Substitutions in a nanobody against plasmid maintenance system killer protein

The target is plasmid maintenance system killer protein: MEKLAKRKLTMLHLAKNIDYLRTPPGNCLEALSGNRLAQYSIRVNKQYRICFRWIKGNAFDVEIVDYHR

The starting nanobody, numbered sequentially along its chain, is: DVQLVESGGGLVQPGGSLRLSCAASGFTFDYSSMGWFRQAPGKEREFIGAIDDDDGIFYYADSEQGRFTISRDNSKNTLYLQMNSLRPEDTAVYYCAKIIIRIDRRGRVTFYVYWGQGTLVTVSS

Folding the sequences together gives this model.
Amino acid sequence: MEKLAKRKLTMLHLAKNIDYLRTPPGNCLEALSGNRLAQYSIRVNKQYRICFRWIKGNAFDVEIVDYHR
Amino acid sequence: DVQLVESGGGLVQPGGSLRLSCAASGFTFDYSSMGWFRQAPGKEREFIGAIDDDDGIFYYADSEQGRFTISRDNSKNTLYLQMNSLRPEDTAVYYCAKIIIRIDRRGRVTFYVYWGQGTLVTVSS
């Protein structure tokens, strides 16, 4: 679980284009709304997602968020 | 103190091969995410590929087209980049990097990246 999260975080940090994060489809890349407007998320597993802002080809304000269900 | 020292760069003819080494010290090598990057004159630093922490899974940027292979020798604390079928556009300073990811109890993530000094690879006749 922690190893999978760290791998996704590494790929997030190294991605030059947000579209690279759409692969694999299990990432479920999503633009967020409401109080997380201007943020995106990618799925780690059924319980956790990685939330971040995407600015000029880089991820900022990266956070692992508990998203059970 | 983290130290990364690249070596093995030099002049090589198109179509040739070269193996770069990154000697690591000052940390537990076996539990580290490490990677290779390059920077050609006037261009942004480009990701080549990396190895994940302890599971040893390698992943590569799509642009290398299978010509480059990363390997690791834990007994020597050394990361390698094998480059084959070299082309003039591969001319760049090649960097080794160590990536540290810290996740606090609230889930906030911090990245720390340590860079080597780089080794120059020139592909020319």
């Amino acid at each position: 679980m922690e190893k999978l999260a760290k791998r996704k975080l590494t790929m997030l940090h190294l991605a030059k284009n947000i579209d690279y994060l759409r692969t694999p489809p299990g990432n479920c890349l999503e633009a967020l709304s409401g109080n997380r407007l201007a943020q995106y998320s990618i799925r780690v597993n059924k319980q956790y997602r990685i939330c971040f802002r995407w600015i000029k080809g880089n991820a900022f304000d990266v956070e692992i968020v508990d998203y059970h269900r | 103190d983290v130290q990364l020292v690249e070596s093995g760069g030099g002049l090589v003819q198109p179509g040739g091969s070269l193996r770069l080494s990154c000697a690591a010290s000052g940390f537990t090598f076996d539990y580290s995410s490490m990677g290779w990057f390059r920077q050609a004159p006037g261009k942004e630093r480009e990701f080549i590929g990396a190895i994940d922490d302890d599971d040893g899974i390698f992943y590569y940027a799509d642009s290398e087209q299978g010509r480059f292979t990363i390997s690791r020798d834990n007994s020597k604390n050394t990361l390698y980049l094998q480059m084959n079928s070299l082309r003039p556009e591969d001319t760049a300073v090649y960097y080794c990097a160590k990536i540290i990811i810290r996740i606090d109890r609230r889930g906030r993530v911090t990245f720390y990246v340590y860079w080597g000094q780089g080794t120059l690879v020139t592909v020319s006749s």

Every structure and binding outcome here comes from computation, not from experiment.

The first variant pairs I57T with I101Q, and its predicted affinity falls far below that of the starting design, which remains the running best. Binder I57 in CDR2 rests against target R7, while I101 in CDR3 lies across K6, L9 and T10 of the same target helix. Both become polar, and the complex can no longer be modelled reliably. Lost hydrophobic packing is a likely cause, though the damage cannot be apportioned between the two.

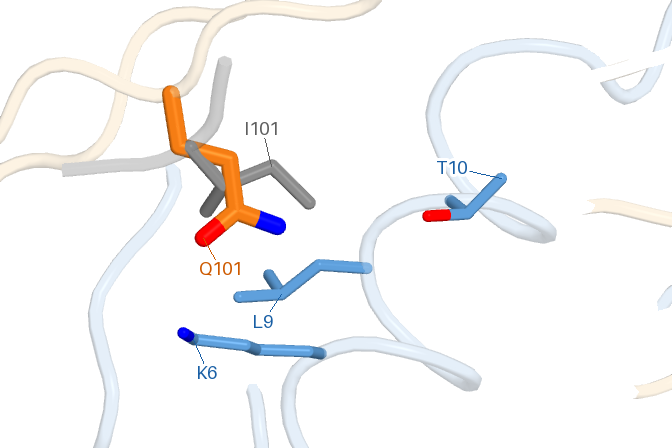
I101Q beside target K6, L9 and T10, with the old side chain in gray, the new one in orange and target residues in blue. In every panel, a dashed line is a polar contact in that particular model; only those that persist from model to model count as bonds in the text.

S33T with D55Q makes essentially no difference to predicted complex formation, and neither is kept. Binder position 33 in CDR1 only grazes target T10, whether it is serine or threonine. In CDR2, D55 forms a salt bridge with target R7, whereas the neutral glutamine finds no lasting partner. That bridge therefore seems dispensable here, unless the threonine compensates in some unseen way.

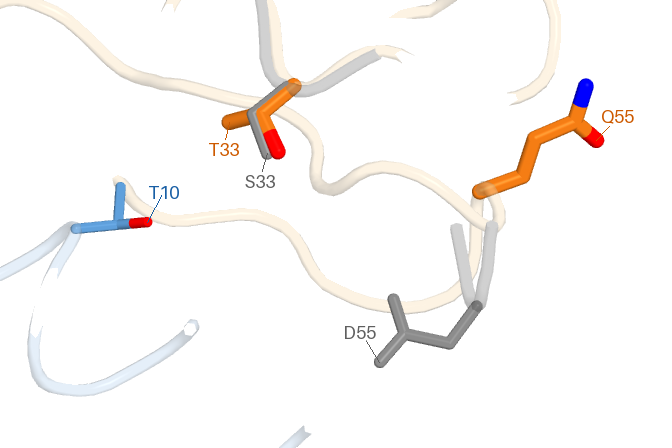
D55Q and S33T with target T10, the old binder laid onto the new pose.

With I57E and V109W in place, modelled binding is far weaker than for the running best, so both are dropped. Binder V109 in CDR3 sits against target L9 and V62 and makes a main-chain hydrogen bond to V62. The variant has no trustworthy placement to inspect, but tryptophan may be too large for a site where the backbones come so close. Glutamate at 57 could in principle pair with target R7, yet any such benefit fails to rescue the combination.

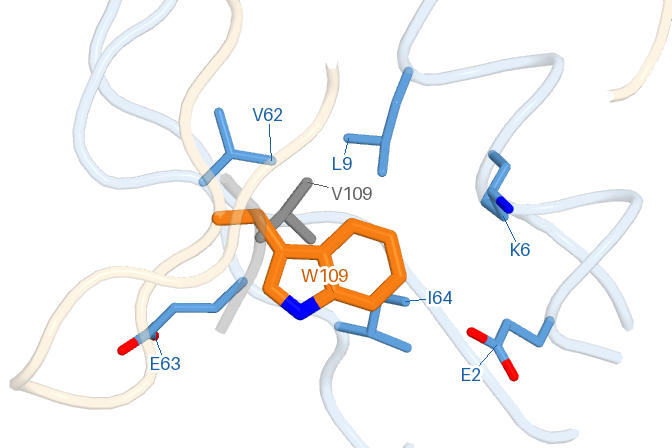
V109W with target E2, K6, L9, V62, E63 and I64.

Under D53E and V109F, predicted binding deteriorates, and the starting design stays in place. Binder D53 in CDR2 has only a glancing contact with target K6, so suspicion falls more naturally on the aromatic ring replacing the compact valine. Crowding at 109 would also fit the tryptophan variant. However, the binding geometry is again uncertain, and neither aromatic substitution is made alone.

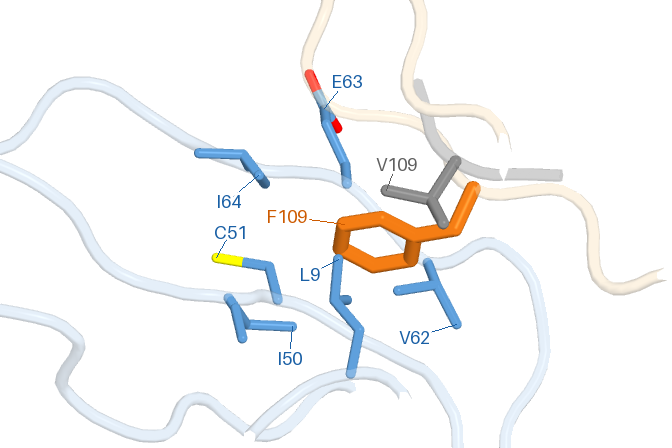
V109F laid onto the earlier design's pose, with target L9, I50, C51, V62, E63 and I64.

If I57L is applied by itself, binding is expected to stay about level, and the running best is unchanged. The binder's isoleucine leans on target R7, while leucine, equal in size but differently branched, makes no consistent contact. Apparently that bit of packing is worth little. This hints that I101Q and V109W matter more than their partners in the earlier pairs, although leucine is a much gentler change than threonine or glutamate.

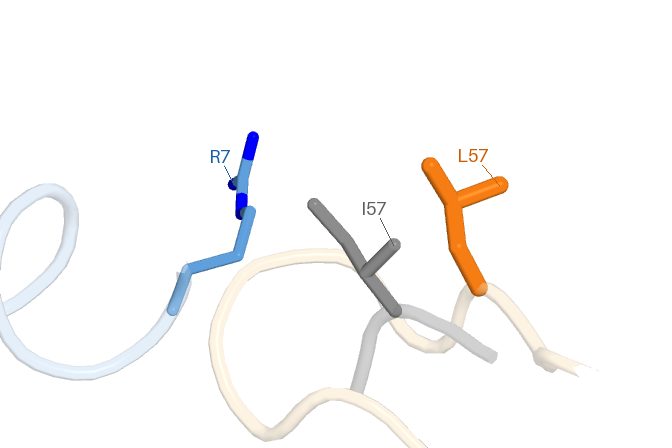
I57L beside target R7.

G107I and V113D, both in CDR3, leave the binder's predicted hold tighter, and this variant becomes the running best. Position 107 keeps its main-chain hydrogen bond to target I64 as it acquires a side chain. At 113, a valine that hardly reaches target H13 gives way to an aspartate that lies against the histidine and hydrogen-bonds to it, a natural pairing of carboxylate and imidazole. Elsewhere, binder I99 settles onto H13 and binder D52 gains a salt bridge to target K6. The new contacts point toward D113, but the two substitutions are not separated and go forward together.

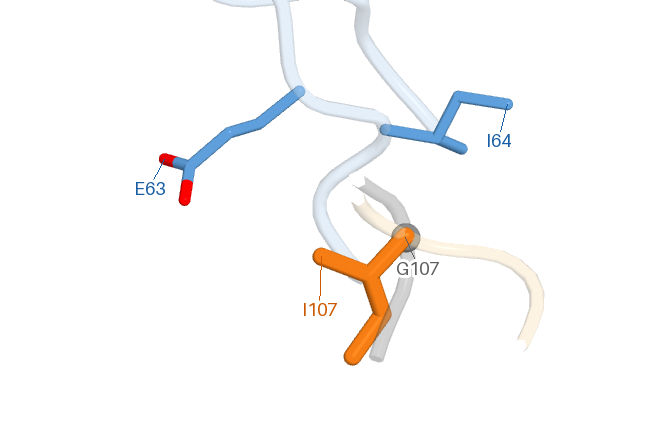
G107I beside target E63 and I64.

For D52H, the computed affinity declines from the running best, and aspartate is retained. Binder D52 in CDR2 both touches target K6 and pairs with its charge. Histidine instead lies against target R7 and T10, and binder S33 picks up a hydrogen bond to T10. The exchange does not pay, plausibly because a small acid suits this basic stretch of helix better than a larger, mostly neutral ring.

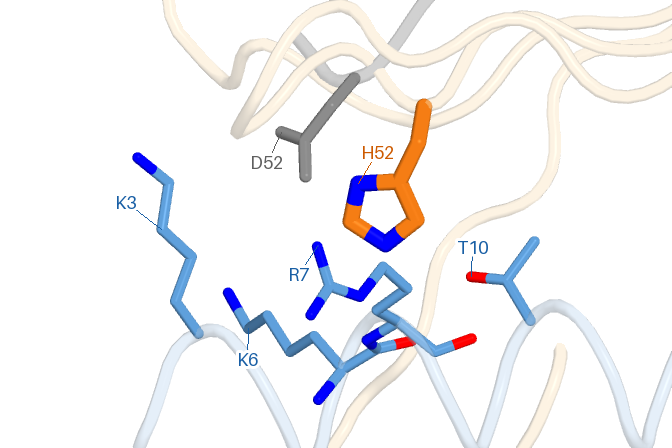
D52H with target K3, K6, R7 and T10.

I57F brings a gain in predicted complex formation and joins the running best. In this background the binder's isoleucine only brushes target R7, whereas phenylalanine reaches both R7 and M11, and nearby binder Y59 adds contact with target L14. A flat ring is a good partner for the long side chains of arginine and methionine, and its reach may be what leucine lacked. The salt bridge from binder D52 to target K6 disappears here, so losing that bridge is probably not the whole explanation for D52H.

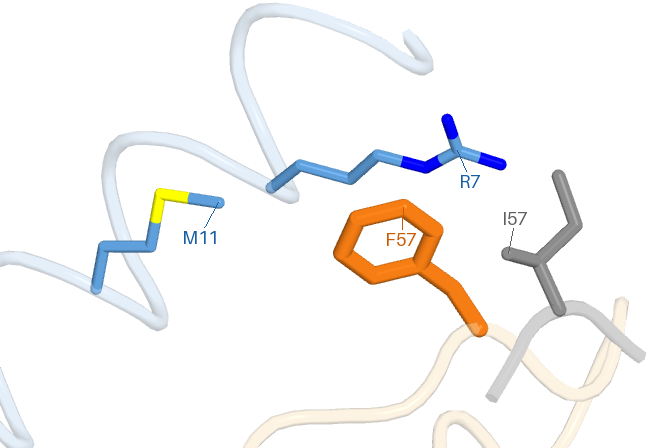
I57F beside target R7 and M11.

With Y31I and D55N, binding is predicted to be weaker than for the running best, and neither is carried forward. Isoleucine at binder position 31 in CDR1 still contacts target K6, as the tyrosine does, but asparagine at 55 gives up the salt bridge to target R7. The binder's other acids find partners, D52 with target R7, D53 with K6 and D54 with K3, without making up the difference. Since D55Q was tolerated in an earlier pair, the missing tyrosine may be the greater cost, though this variant cannot settle it.

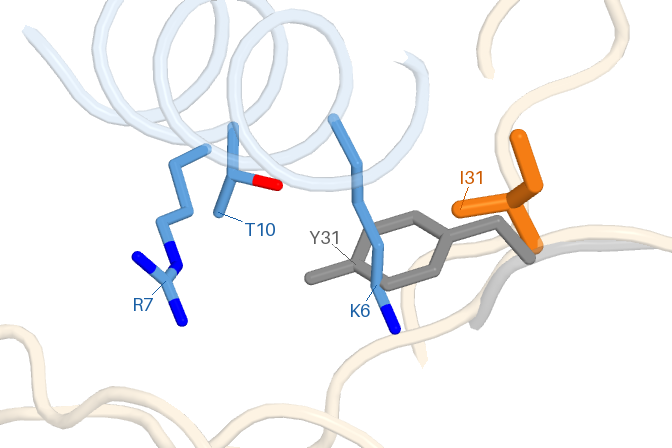
Y31I with target K6, R7 and T10.

On making F111Q, modelled binding deteriorates sharply, so the running best keeps its phenylalanine. Binder F111 in CDR3 touches target L9 and H13 on the helix as well as V62, just before the strand. With glutamine there is no dependable model of the complex. As a single substitution, this is good evidence that the position matters, probably because a flexible amide cannot cover that largely nonpolar surface as the ring does.

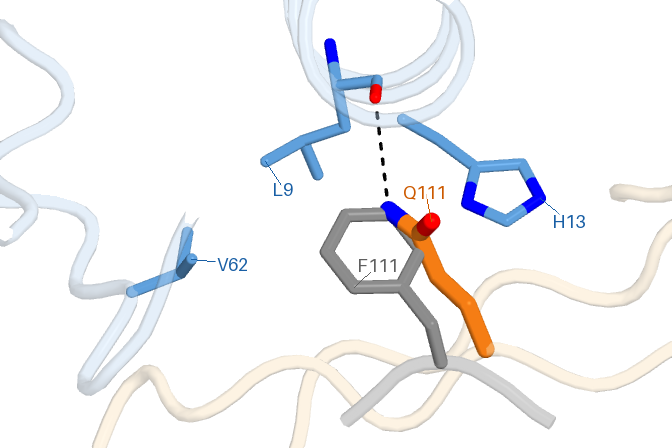
F111Q with target L9, H13 and V62.

If D30G and I107L are applied together, predicted binding goes up, giving a new running best. Binder position 30 in CDR1 has no regular target contact before or after, although its neighbour Y31 now meets target E2, perhaps helped by a more flexible loop or the removal of a negative charge. At 107 the main-chain hydrogen bond to target I64 persists, while the side chain shifts its packing from target E63 to I64, a better chemical match for an aliphatic group. Either substitution could contribute.

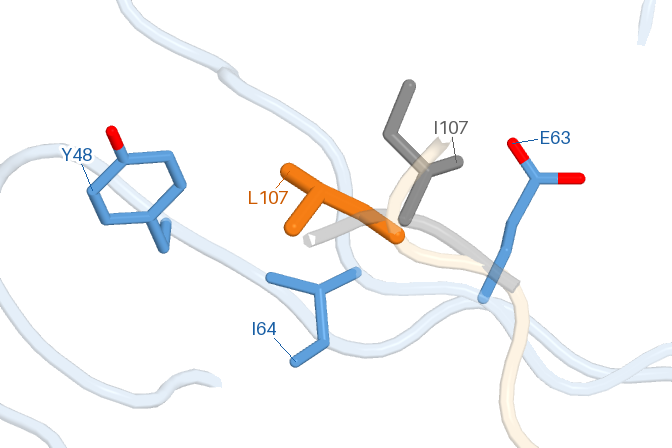
I107L with target Y48, E63 and I64.

D53W and R108Y leave the computed hold about as it was, and are not adopted. Binder D53 is at the fringe of target K6, and tryptophan, for all its size, establishes no stable contact. Tyrosine at 108 in CDR3 rests on target E63, where arginine merely skims V62 and E63, but binder F57 loses touch with target M11. These changes may cancel, or each may simply be minor.

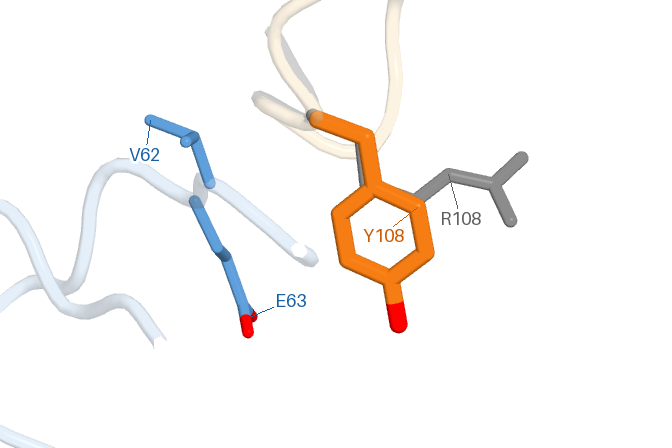
R108Y beside target V62 and E63.

The reversion L107I gives a decline in predicted affinity from the running best, so leucine stays. The binder's isoleucine returns to target E63 and gives up the packing against target I64, with the main-chain hydrogen bond intact. Because G30 is unchanged, this isolates a real preference of the models at 107. Leucine branches one carbon farther from the backbone, which presumably lets it reach the hydrophobic partner.

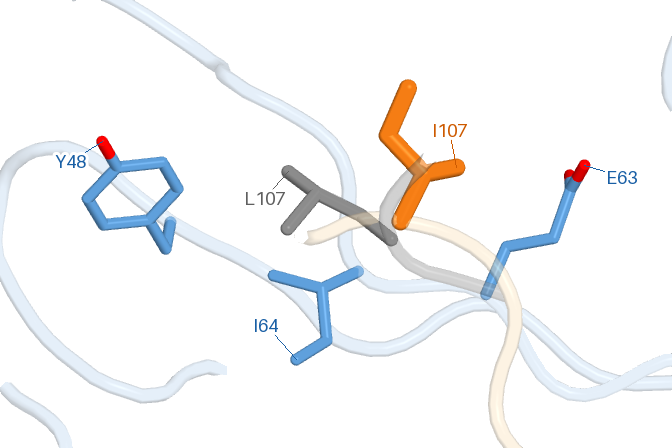
L107I with target Y48, E63 and I64.

The consequence of I99L with D113N is a large loss in predicted complex formation, and both are discarded. Binder I99 in CDR3 spans target H13 and L14, but leucine retains only L14. Asparagine at 113 still hydrogen-bonds to H13 but no longer lies against it, so both substitutions remove packing from the same histidine. Farther away, the binder loses the contacts of Y31 with target E2, S32 with K6 and F57 with M11, while F111 gains target L12. Loosening around H13 may shift the seating of the whole binder, though neither substitution can be blamed alone.

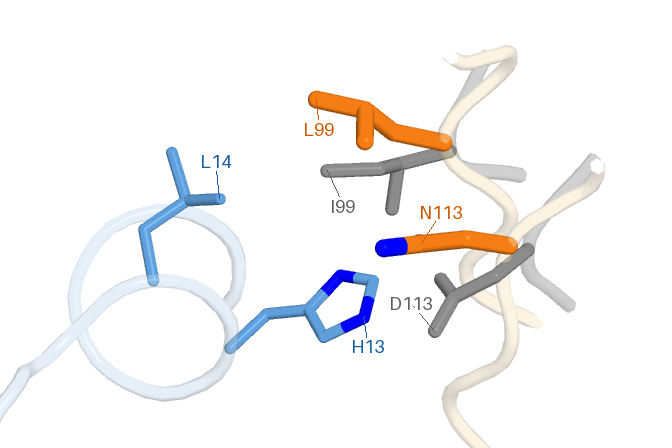
I99L and D113N beside target H13 and L14.

With S32Y in CDR1, expected binding is weaker than for the running best, which keeps its serine. Binder S32 has a backbone-mediated hydrogen bond with target K6, whereas tyrosine holds on to nothing in the target. Binder Y31 also comes away from target E2 and K6, and Y59 from R7, losses that a new salt bridge from binder D54 to target K3 does not offset. The bulky ring probably disturbs how the loop sits against the helix.

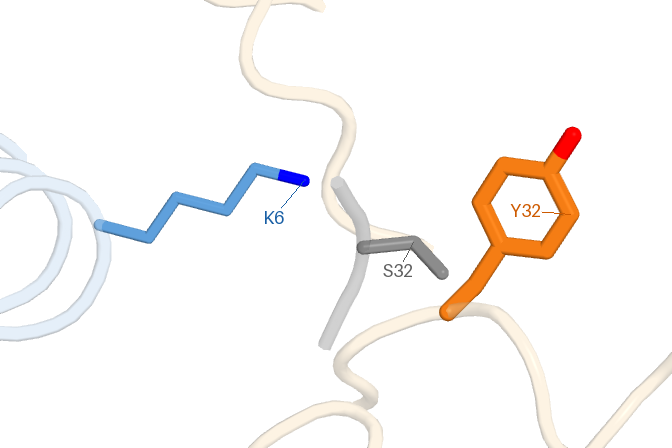
S32Y beside target K6.

With V109S, predicted binding worsens, and valine is kept. Serine preserves the main-chain hydrogen bond to target V62 and still touches L9 and V62, but it loses the contact with target I64 that valine makes in the running best. Backbone pairing alone thus seems insufficient. Taken with the less clear-cut tryptophan and phenylalanine variants, this suggests a site suited to a compact hydrophobic side chain.

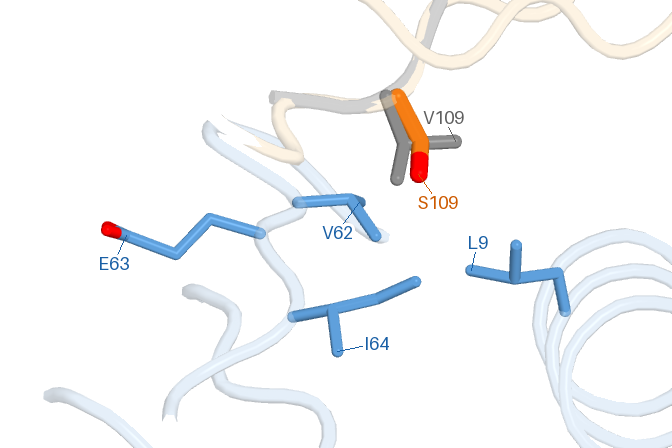
V109S with target L9, V62, E63 and I64.

The best design overall carries D30G, I57F, G107L and V113D relative to the start. It is predicted to bind far better than the starting nanobody, and its interface is modelled with confidence. Its sequence is: DVQLVESGGGLVQPGGSLRLSCAASGFTFGYSSMGWFRQAPGKEREFIGAIDDDDGFFYYADSEQGRFTISRDNSKNTLYLQMNSLRPEDTAVYYCAKIIIRIDRRLRVTFYDYWGQGTLVTVSS

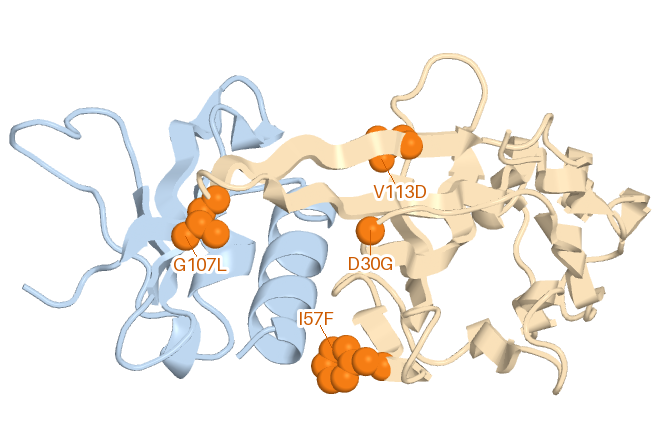
The whole final complex, with the target in pale blue, the binder in pale orange and the side chains that differ from the start as orange spheres.

What the predictions favor against this target is a largely hydrophobic CDR3 that spans the helix and the segment from V62 to I64. Binder positions 107 and 109 pair their backbones with target I64 and V62, with leucine preferred at 107 and valine at 109. F111 bridges target L9, H13 and V62, while I101 and I103 add to the cover over L9. Target H13 appears best served by packing as well as a hydrogen bond, supplied together by binder I99 and D113.

Along the rest of the helix, the models favor aromatic side chains: phenylalanine at binder position 57 over target R7 and M11, and probably tyrosine at 31 against E2 and K6. Binder Y59 and the framework residues F37 and F47 cover target L14, though none of them is varied. Near target K6, a small serine at binder position 32 and an aspartate at 52 fare better than the rings tried there, and in the final model both D52 and D54 form salt bridges with that lysine.

The predictions argue against polar replacements at binder positions 109 and 111, and probably at 101, and against bulk at 32 and probably at 109. They also give little reason to chase additional salt bridges, which come and go around target K3, K6 and R7 without tracking predicted binding. Well-fitted packing is the more dependable guide.